Designing a minibinder against a Lachnospiraceae GNAT family acetyltransferase

The target is a GNAT family acetyltransferase from Lachnospiraceae, or possibly one domain of it.

Target sequence: MIATPGLSINFLKKENYTGSHAGSRYYLSSADDKIKVCIYPEPWCFEATPDDDKIWNEFPLSPEGLEDAIEWIDSSVSKTKKA

The starting binder, 86 residues long: MSILERFKRIAKKTIIKLKKLFKKAKSKRIKNMILQAIEQAKSYAKDFQIVVKMTSSKKLIRLNFREITRDMRRDVRLLKLQVKNQ

Structure prediction before any mutation:
């Protein structure tokens, strides 16, 4: 399980959250009352990663939706290609 | 100093800060979060070395430098709060 210090719905309303685990990277943001979550491969940063290499999902902007987003990241980190 | 050496220096400073926080952490949960952040910073340094080898674009290199160093600083900030509030 990835560690997500300080990650909360209130945090995501103000800032994006990023991290790396097991050879993959993840990015979380909020928009339209949703959590927008992305996994993408190393070694490029989020902005420099080609859109075709980004795998997106979304969940409700709620504590339960955030737990689901984290579980999705955990189950999905092996699916990204390394650059 | 090259941009790669600058990145490695920032990652090393980040790891030093995280090791200091680890000594202050009391719970296994917070200690585990700090250990994961240390491994993440090492991975970022390895990745940045790959980035500078893969491209000569100063724009792409600077983008990666800026975004990843911001991410490391945020992680330290958030972990300091976890340790303070434990």
């Amino acid at each position: 399980m990835i560690a997500t210090p300080g990650l909360s719905i209130n945090f995501l309303k103000k800032e994006n959250y990023t991290g790396s685990h097991a050879g993959s990277r993840y990015y979380l943001s909020s928009a339209d009352d949703k959590i927008k979550v992305c996994i993408y491969p190393e070694p490029w940063c989020f902005e420099a990663t080609p859109d075709d290499d980004k795998i997106w999902n979304e969940f409700p902007l709620s504590p339960e939706g955030l737990e689901d987003a984290i579980e999705w990241i955990d189950s999905s980190v092996s699916k990204t290609k390394k650059a | 100093m090259s941009i790669l050496e600058r990145f490695k220096r920032i990652a090393k400073k980040t790891i030093i800060k995280l090791k200091k926080l680890f000594k202050k952490a009391k719970s296994k949960r917070i200690k585990n979060m700090i250990l994961q952040a240390i491994e993440q910073a090492k991975s970022y340094a390895k990745d940045f070395q790959i980035v500078v080898k893969m491209t000569s674009s100063k724009k792409l290199i600077r983008l990666n430098f800026r975004e990843i160093t911001r991410d490391m600083r945020r992680d330290v900030r958030l972990l300091k709060l976890q340790v303070k509030n434990q």

The site spans the target's N-terminal loop (M1 to G6), helical F11, a strand surface including T18, S20, R25 and Y40, and a loop from E42 to C45 that runs into a helix at F46. The binder faces it with helices 2 and 3. All structures and binding outcomes here are computed by a model that judges predicted interfaces, and none is measured. Each step changes the parent, meaning the best design so far.

1. Q36I+V51M: predicted affinity falls, and the starting design remains the parent. On helix 2, Q36 hydrogen bonds to the backbone of target M1 and A3, whereas isoleucine can only rest against A3. Methionine at 51 still meets target P43 and W44, but binder M54 loses its contact with W44 as L60 gains one. Either the lost hydrogen bonds or the rearranged packing could be responsible.

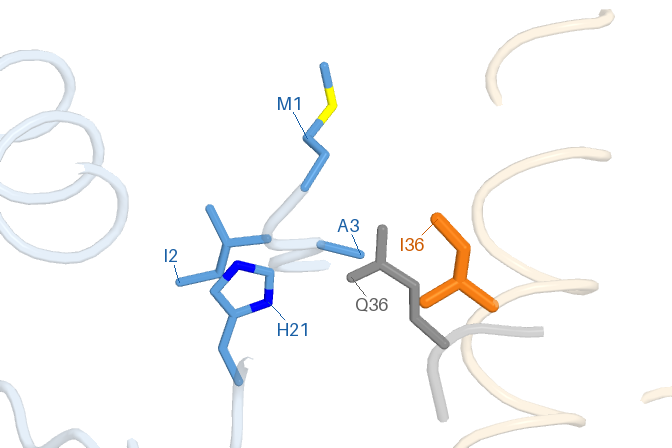
Q36I near target M1, I2, A3 and H21, with the old side chain gray, the new one orange and target residues blue. In every panel, a dashed line is a polar contact in that particular model; only those that persist from model to model count as bonds in the text.

2. With D75N, predicted affinity rises sharply, and this becomes the parent. The aspartate on helix 3 has no stable partner, while asparagine sits against target P5, and binder Q36 also picks up target I2. The two side chains are nearly the same size, so a likely explanation is that a neutral amide is easier to shield from water beside a proline than a charged carboxylate.

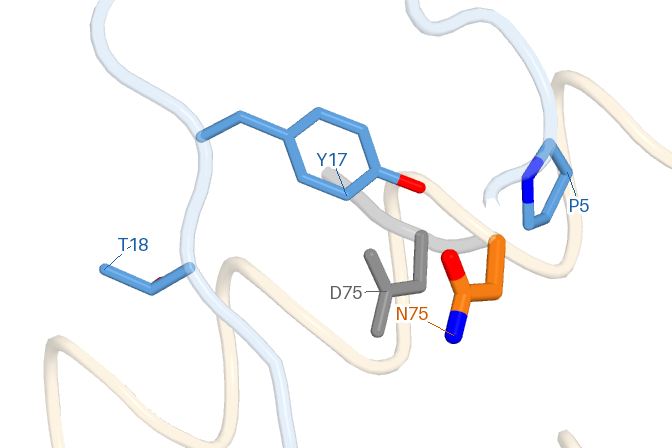
D75N with target P5, Y17 and T18.

3. M33L+D47N is predicted to bind worse and is dropped. On helix 2, M33 lies against target A3, but leucine only grazes T4. Asparagine at 47 trades the salt bridge to target R25 for a hydrogen bond to E42. Binder Q36 also loses its hold on target M1 and I2, and new salt bridges from binder D71 and R77 apparently fail to compensate. The cost cannot be assigned to either change alone.

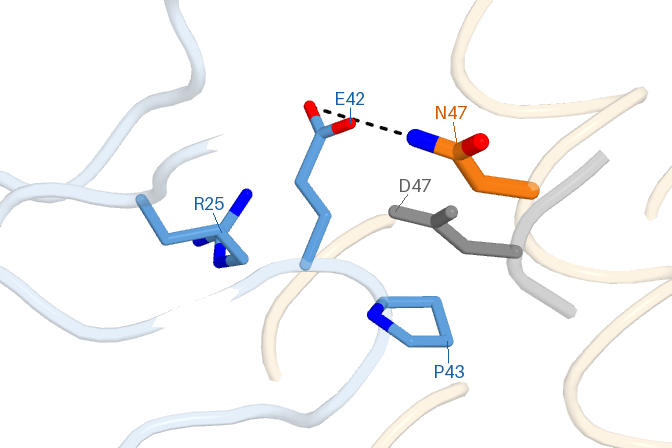
D47N with target R25, E42 and P43.

4. D47M leaves computed binding about level, so the parent stays. Aspartate pairs with target R25 but also sits near the like charge of E42. Methionine has neither electrostatic interaction and lies along R25, E42 and P43, while binder Y44 and D71 form polar contacts with R25. The original salt bridge seems replaceable, perhaps because the neighboring repulsion offsets its benefit.

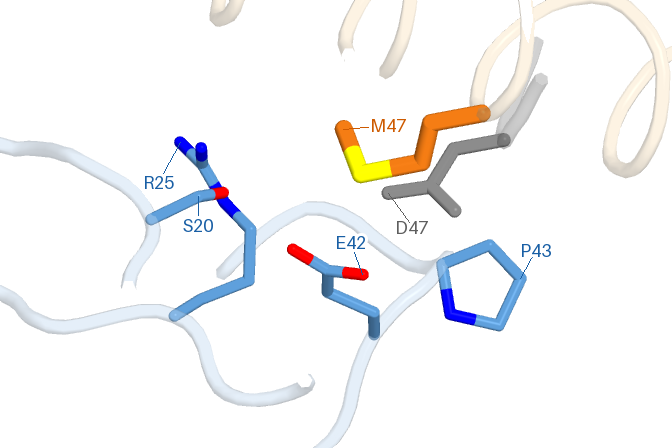
D47M among target S20, R25, E42 and P43.

5. For Q40W+L63K, computed binding goes down steeply, and neither change is kept. Tryptophan on helix 2 retains the hydrogen bond to the target S20 backbone and adds contact with A3 and P5, but binder Q36 loses target M1 and I2. Lysine at 63, on helix 3, touches target E47 as leucine does, without forming a salt bridge. The bulky indole may disturb the fit at the target's N-terminus, though the lysine could contribute too.

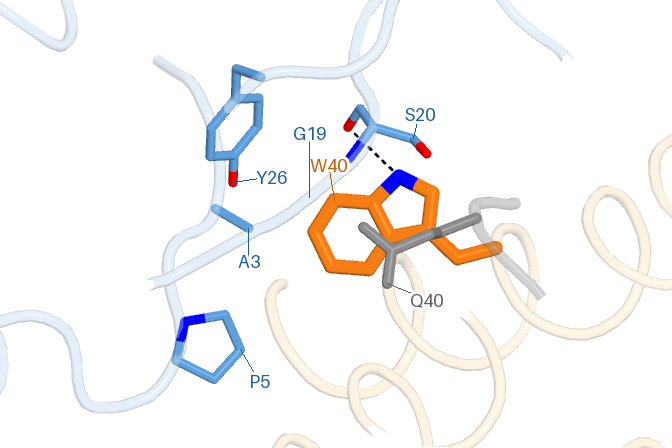
Q40W near target A3, P5, G19 and S20.

6. M54K+N75D lowers predicted affinity, so the parent keeps M54 and N75. Lysine at the end of helix 2 still touches target W44, and aspartate at 75 still touches target P5, so the contacts alone do not explain the decline. The second change reverses step 2, which makes the restored negative charge the natural suspect.

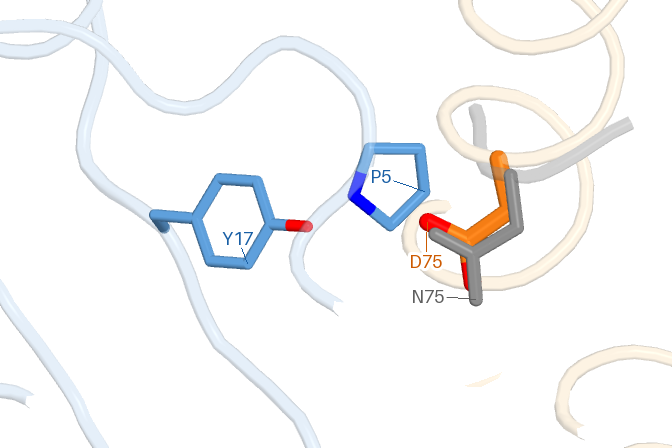
N75D beside target P5 and Y17.

7. Q40E is predicted to bind much worse and is discarded. Glutamate keeps the hydrogen bond to the target S20 backbone and sits against G19 and S20. Across the interface, however, binder E67 loses its contacts with target T18, R25 and Y40 and ends up near the like charge of E47. Since the shape at 40 hardly differs, the charge probably causes the damage, through partial burial or a shift in how the binder sits.

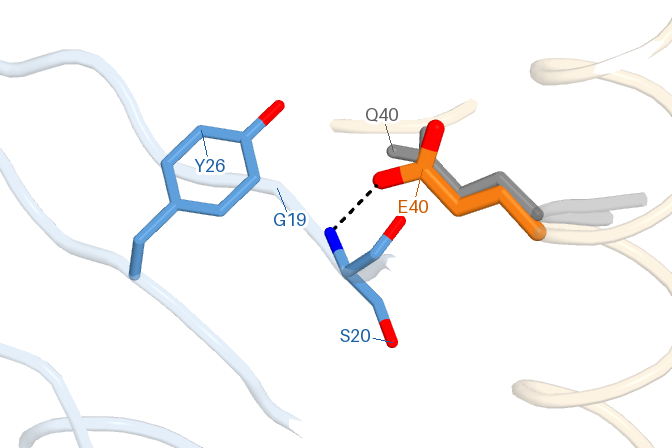
Q40E with target G19, S20 and Y26.

8. With V51I, predicted affinity decreases sharply, and valine stays. Both residues contact target P43 and W44, yet binder E67 loses its salt bridge to target R25 and its hydrogen bond to Y40. One reading is that valine already fills the space against this loop, so even one extra carbon displaces polar contacts on the neighboring helix.

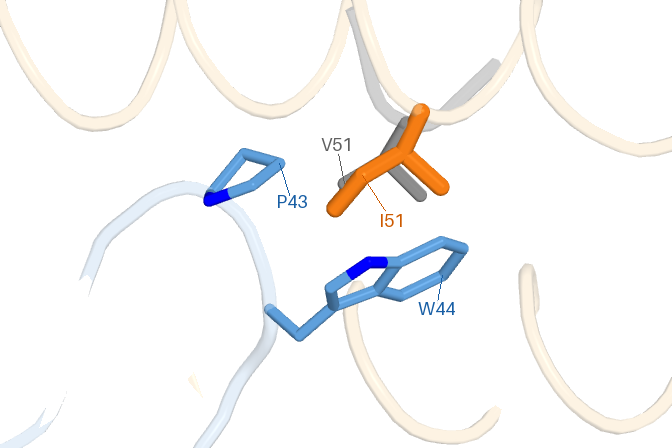
V51I against target P43 and W44.

9. M54K alone makes no appreciable difference to predicted affinity and is not carried forward. Lysine's long hydrocarbon stem can plausibly lie on target W44 much as methionine does. This also clarifies step 6: with the lysine tolerated on its own, the loss there points to N75D.

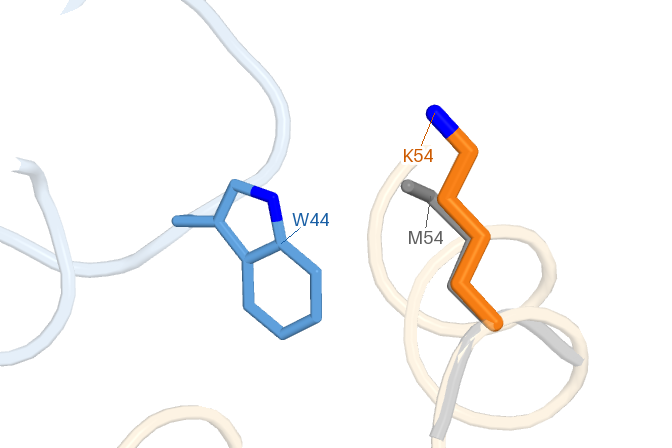
M54K beside target W44.

10. E67Y+R74Y sends computed binding far down, and the parent is retained. On helix 3, E67 forms a salt bridge with target R25 and hydrogen bonds to Y40 and the F46 backbone. R74 lies against target F11 and Y17 and hydrogen bonds to the T18 backbone. The tyrosines make none of these bonds: Y67 rests on target C45 and E47, and Y74 only brushes E15. Two sets of interactions disappear together, so their shares of the loss are unclear.

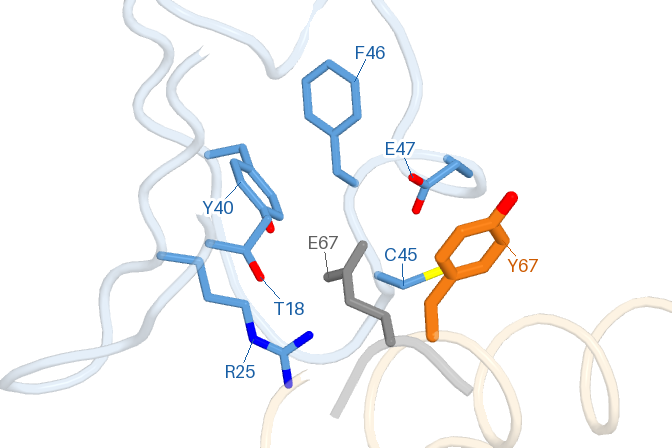
E67Y among target T18, R25, Y40, C45, F46 and E47.

11. After Q36G+R74M, predicted affinity falls heavily, so both are dropped. Glycine has no side chain to bond with the backbone of target M1 and A3, and it generally destabilizes helices. Methionine preserves contact with target F11 and Y17 but cannot replace arginine's hydrogen bond to T18. Binder E67 also loses target T18 and R25. Removing backbone hydrogen bonds in two places is a plausible cause.

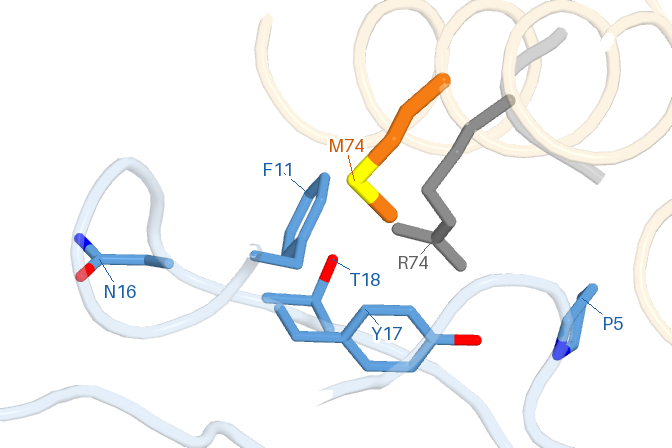
R74M near target F11, Y17 and T18.

12. D47S+E67Q is predicted to bind about as well as the parent, which stays in place. Both salt bridges to target R25 disappear, although serine hydrogen bonds to it and removes the repulsion with E42. Glutamine retains the bonds to target Y40 and the F46 backbone, along with packing on T18 and C45. Neutral polar groups appear sufficient here, at least in combination.

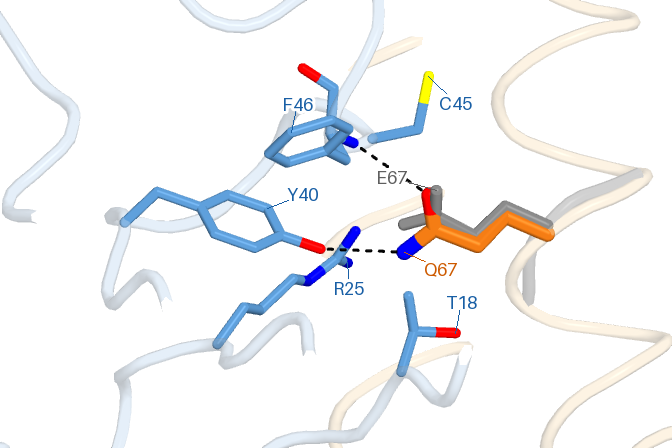
E67Q with target T18, R25, Y40, C45 and F46.

13. R74S decreases predicted affinity, so arginine is kept. Serine makes no lasting contact, giving up the packing on target F11 and Y17 and the bond to the T18 backbone, and binder E67 loses T18 too. This single change shows that R74 contributes in the model, probably because it combines a long stem for the aromatic rings with a tip that donates hydrogen bonds.

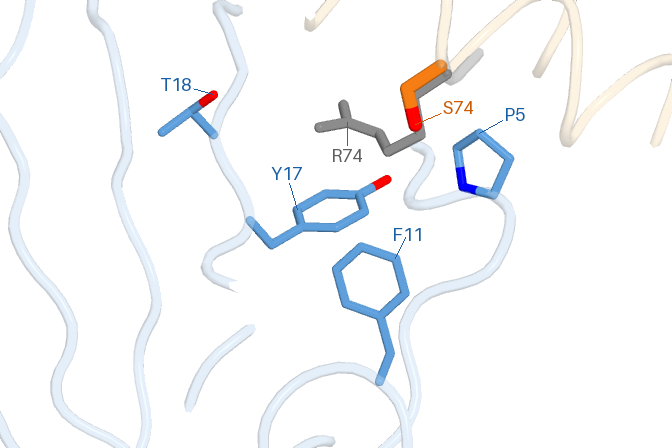
R74S with target P5, F11, Y17 and T18.

14. With S43A+L78F, computed binding goes up, and both changes join N75 in the new parent. Alanine on helix 2 gives up serine's hydrogen bond to target E42 and scarcely reaches the target. Phenylalanine on helix 3 covers target P5 and G6, as leucine does. No new partner explains the gain. An aromatic ring may fit the proline and glycine surface better, and alanine favors helices, but neither change is tested alone.

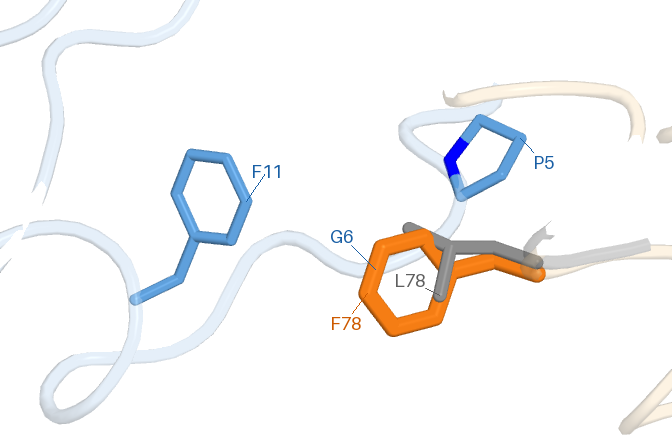
L78F beside target P5, G6 and F11.

15. M33Q+Q40F is predicted to bind far worse and is set aside. Glutamine at 33 keeps target A3 but loses P5. Phenylalanine at 40 still touches target S20 but cannot hydrogen bond to its backbone. Either loss could matter, although a preference for glutamine at 40 would agree with steps 5 and 7.

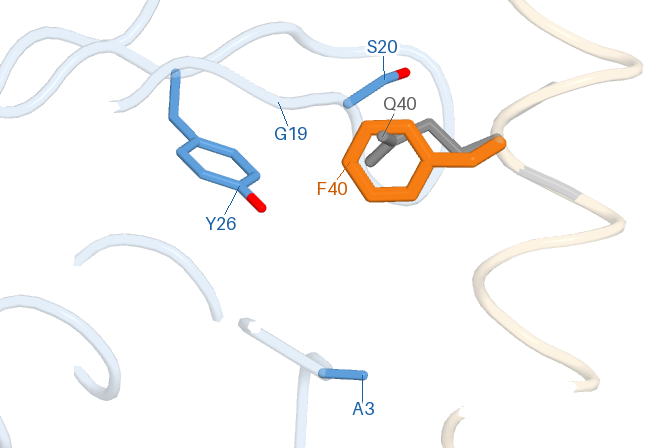
Q40F near target A3, G19, S20 and Y26.

16. For L63I+E67S, predicted affinity holds roughly steady, and the parent is unchanged. Residue 63 shifts its contact from target E47 to C45. Serine at 67 only skims target T18 and C45, losing the bonds to R25, Y40 and F46. Unless isoleucine compensates, E67 is worth less than its contacts suggest, perhaps because burying it is costly. Its lost bonds are therefore a doubtful explanation for steps 7, 8 and 10.

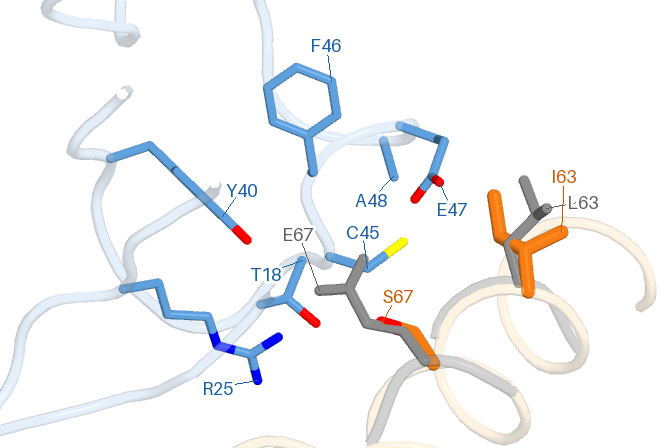
E67S and L63I with target T18, R25, Y40 and C45 through A48.

17. I50F has essentially no effect on computed binding and is not adopted. Either side chain reaches from helix 2 to target P43, while binder L79 loses contact with target P5 in the variant. The larger ring finds no additional partner, suggesting that this position has spare room but little to gain.

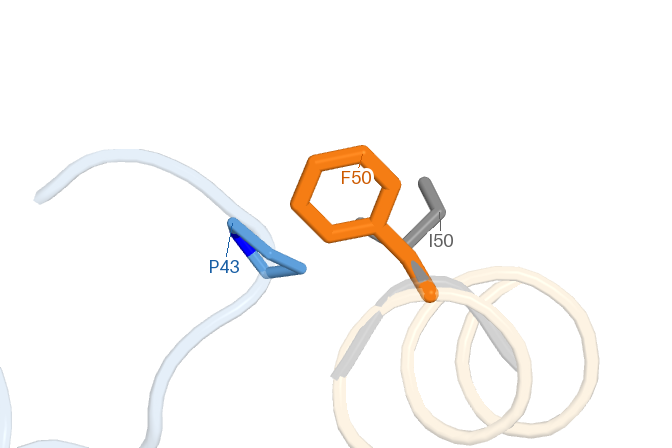
I50F beside target P43.

The best design is the one from step 14, carrying S43A+D75N+L78F. It is predicted to bind far better than the start, and its interface is modelled with confidence.

Final sequence: MSILERFKRIAKKTIIKLKKLFKKAKSKRIKNMILQAIEQAKAYAKDFQIVVKMTSSKKLIRLNFREITRDMRRNVRFLKLQVKNQ

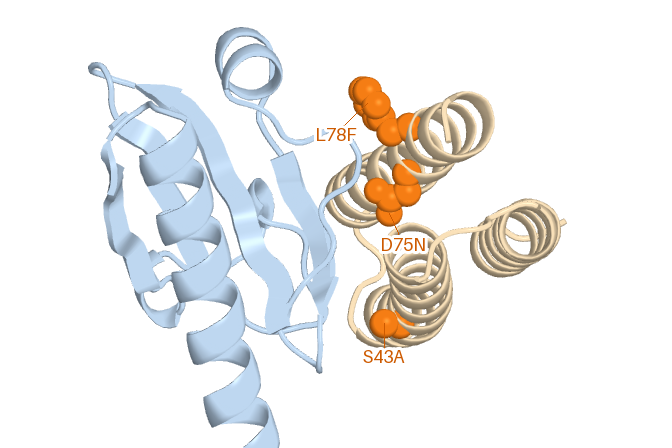
The final complex, with the target pale blue, the binder pale orange and the side chains changed by S43A, D75N and L78F as orange spheres.

Against this target, the predictions favor uncharged coverage of its P5 and G6 patch. Asparagine in place of aspartate at binder position 75 is the clearest gain, and phenylalanine at 78 is favored together with alanine at 43. They also favor side chains that hydrogen bond to target backbone: Q40 to S20, R74 to T18 while lying along F11 and Y17, and Q36 to M1 and A3. The case for Q36, like that for M33, rests only on paired changes. Against target P43 and W44, the preferred residue at 51 is the compact valine.

Binder positions 47, 50, 54, 63 and 67 each accept some substitution with little predicted effect, the last two as part of pairs, and the parent's salt bridges to target R25 appear negotiable. The predictions argue against negative charge at 40 or 75, extra bulk at 51 and a short side chain at 74, and more tentatively against aromatic rings at 40.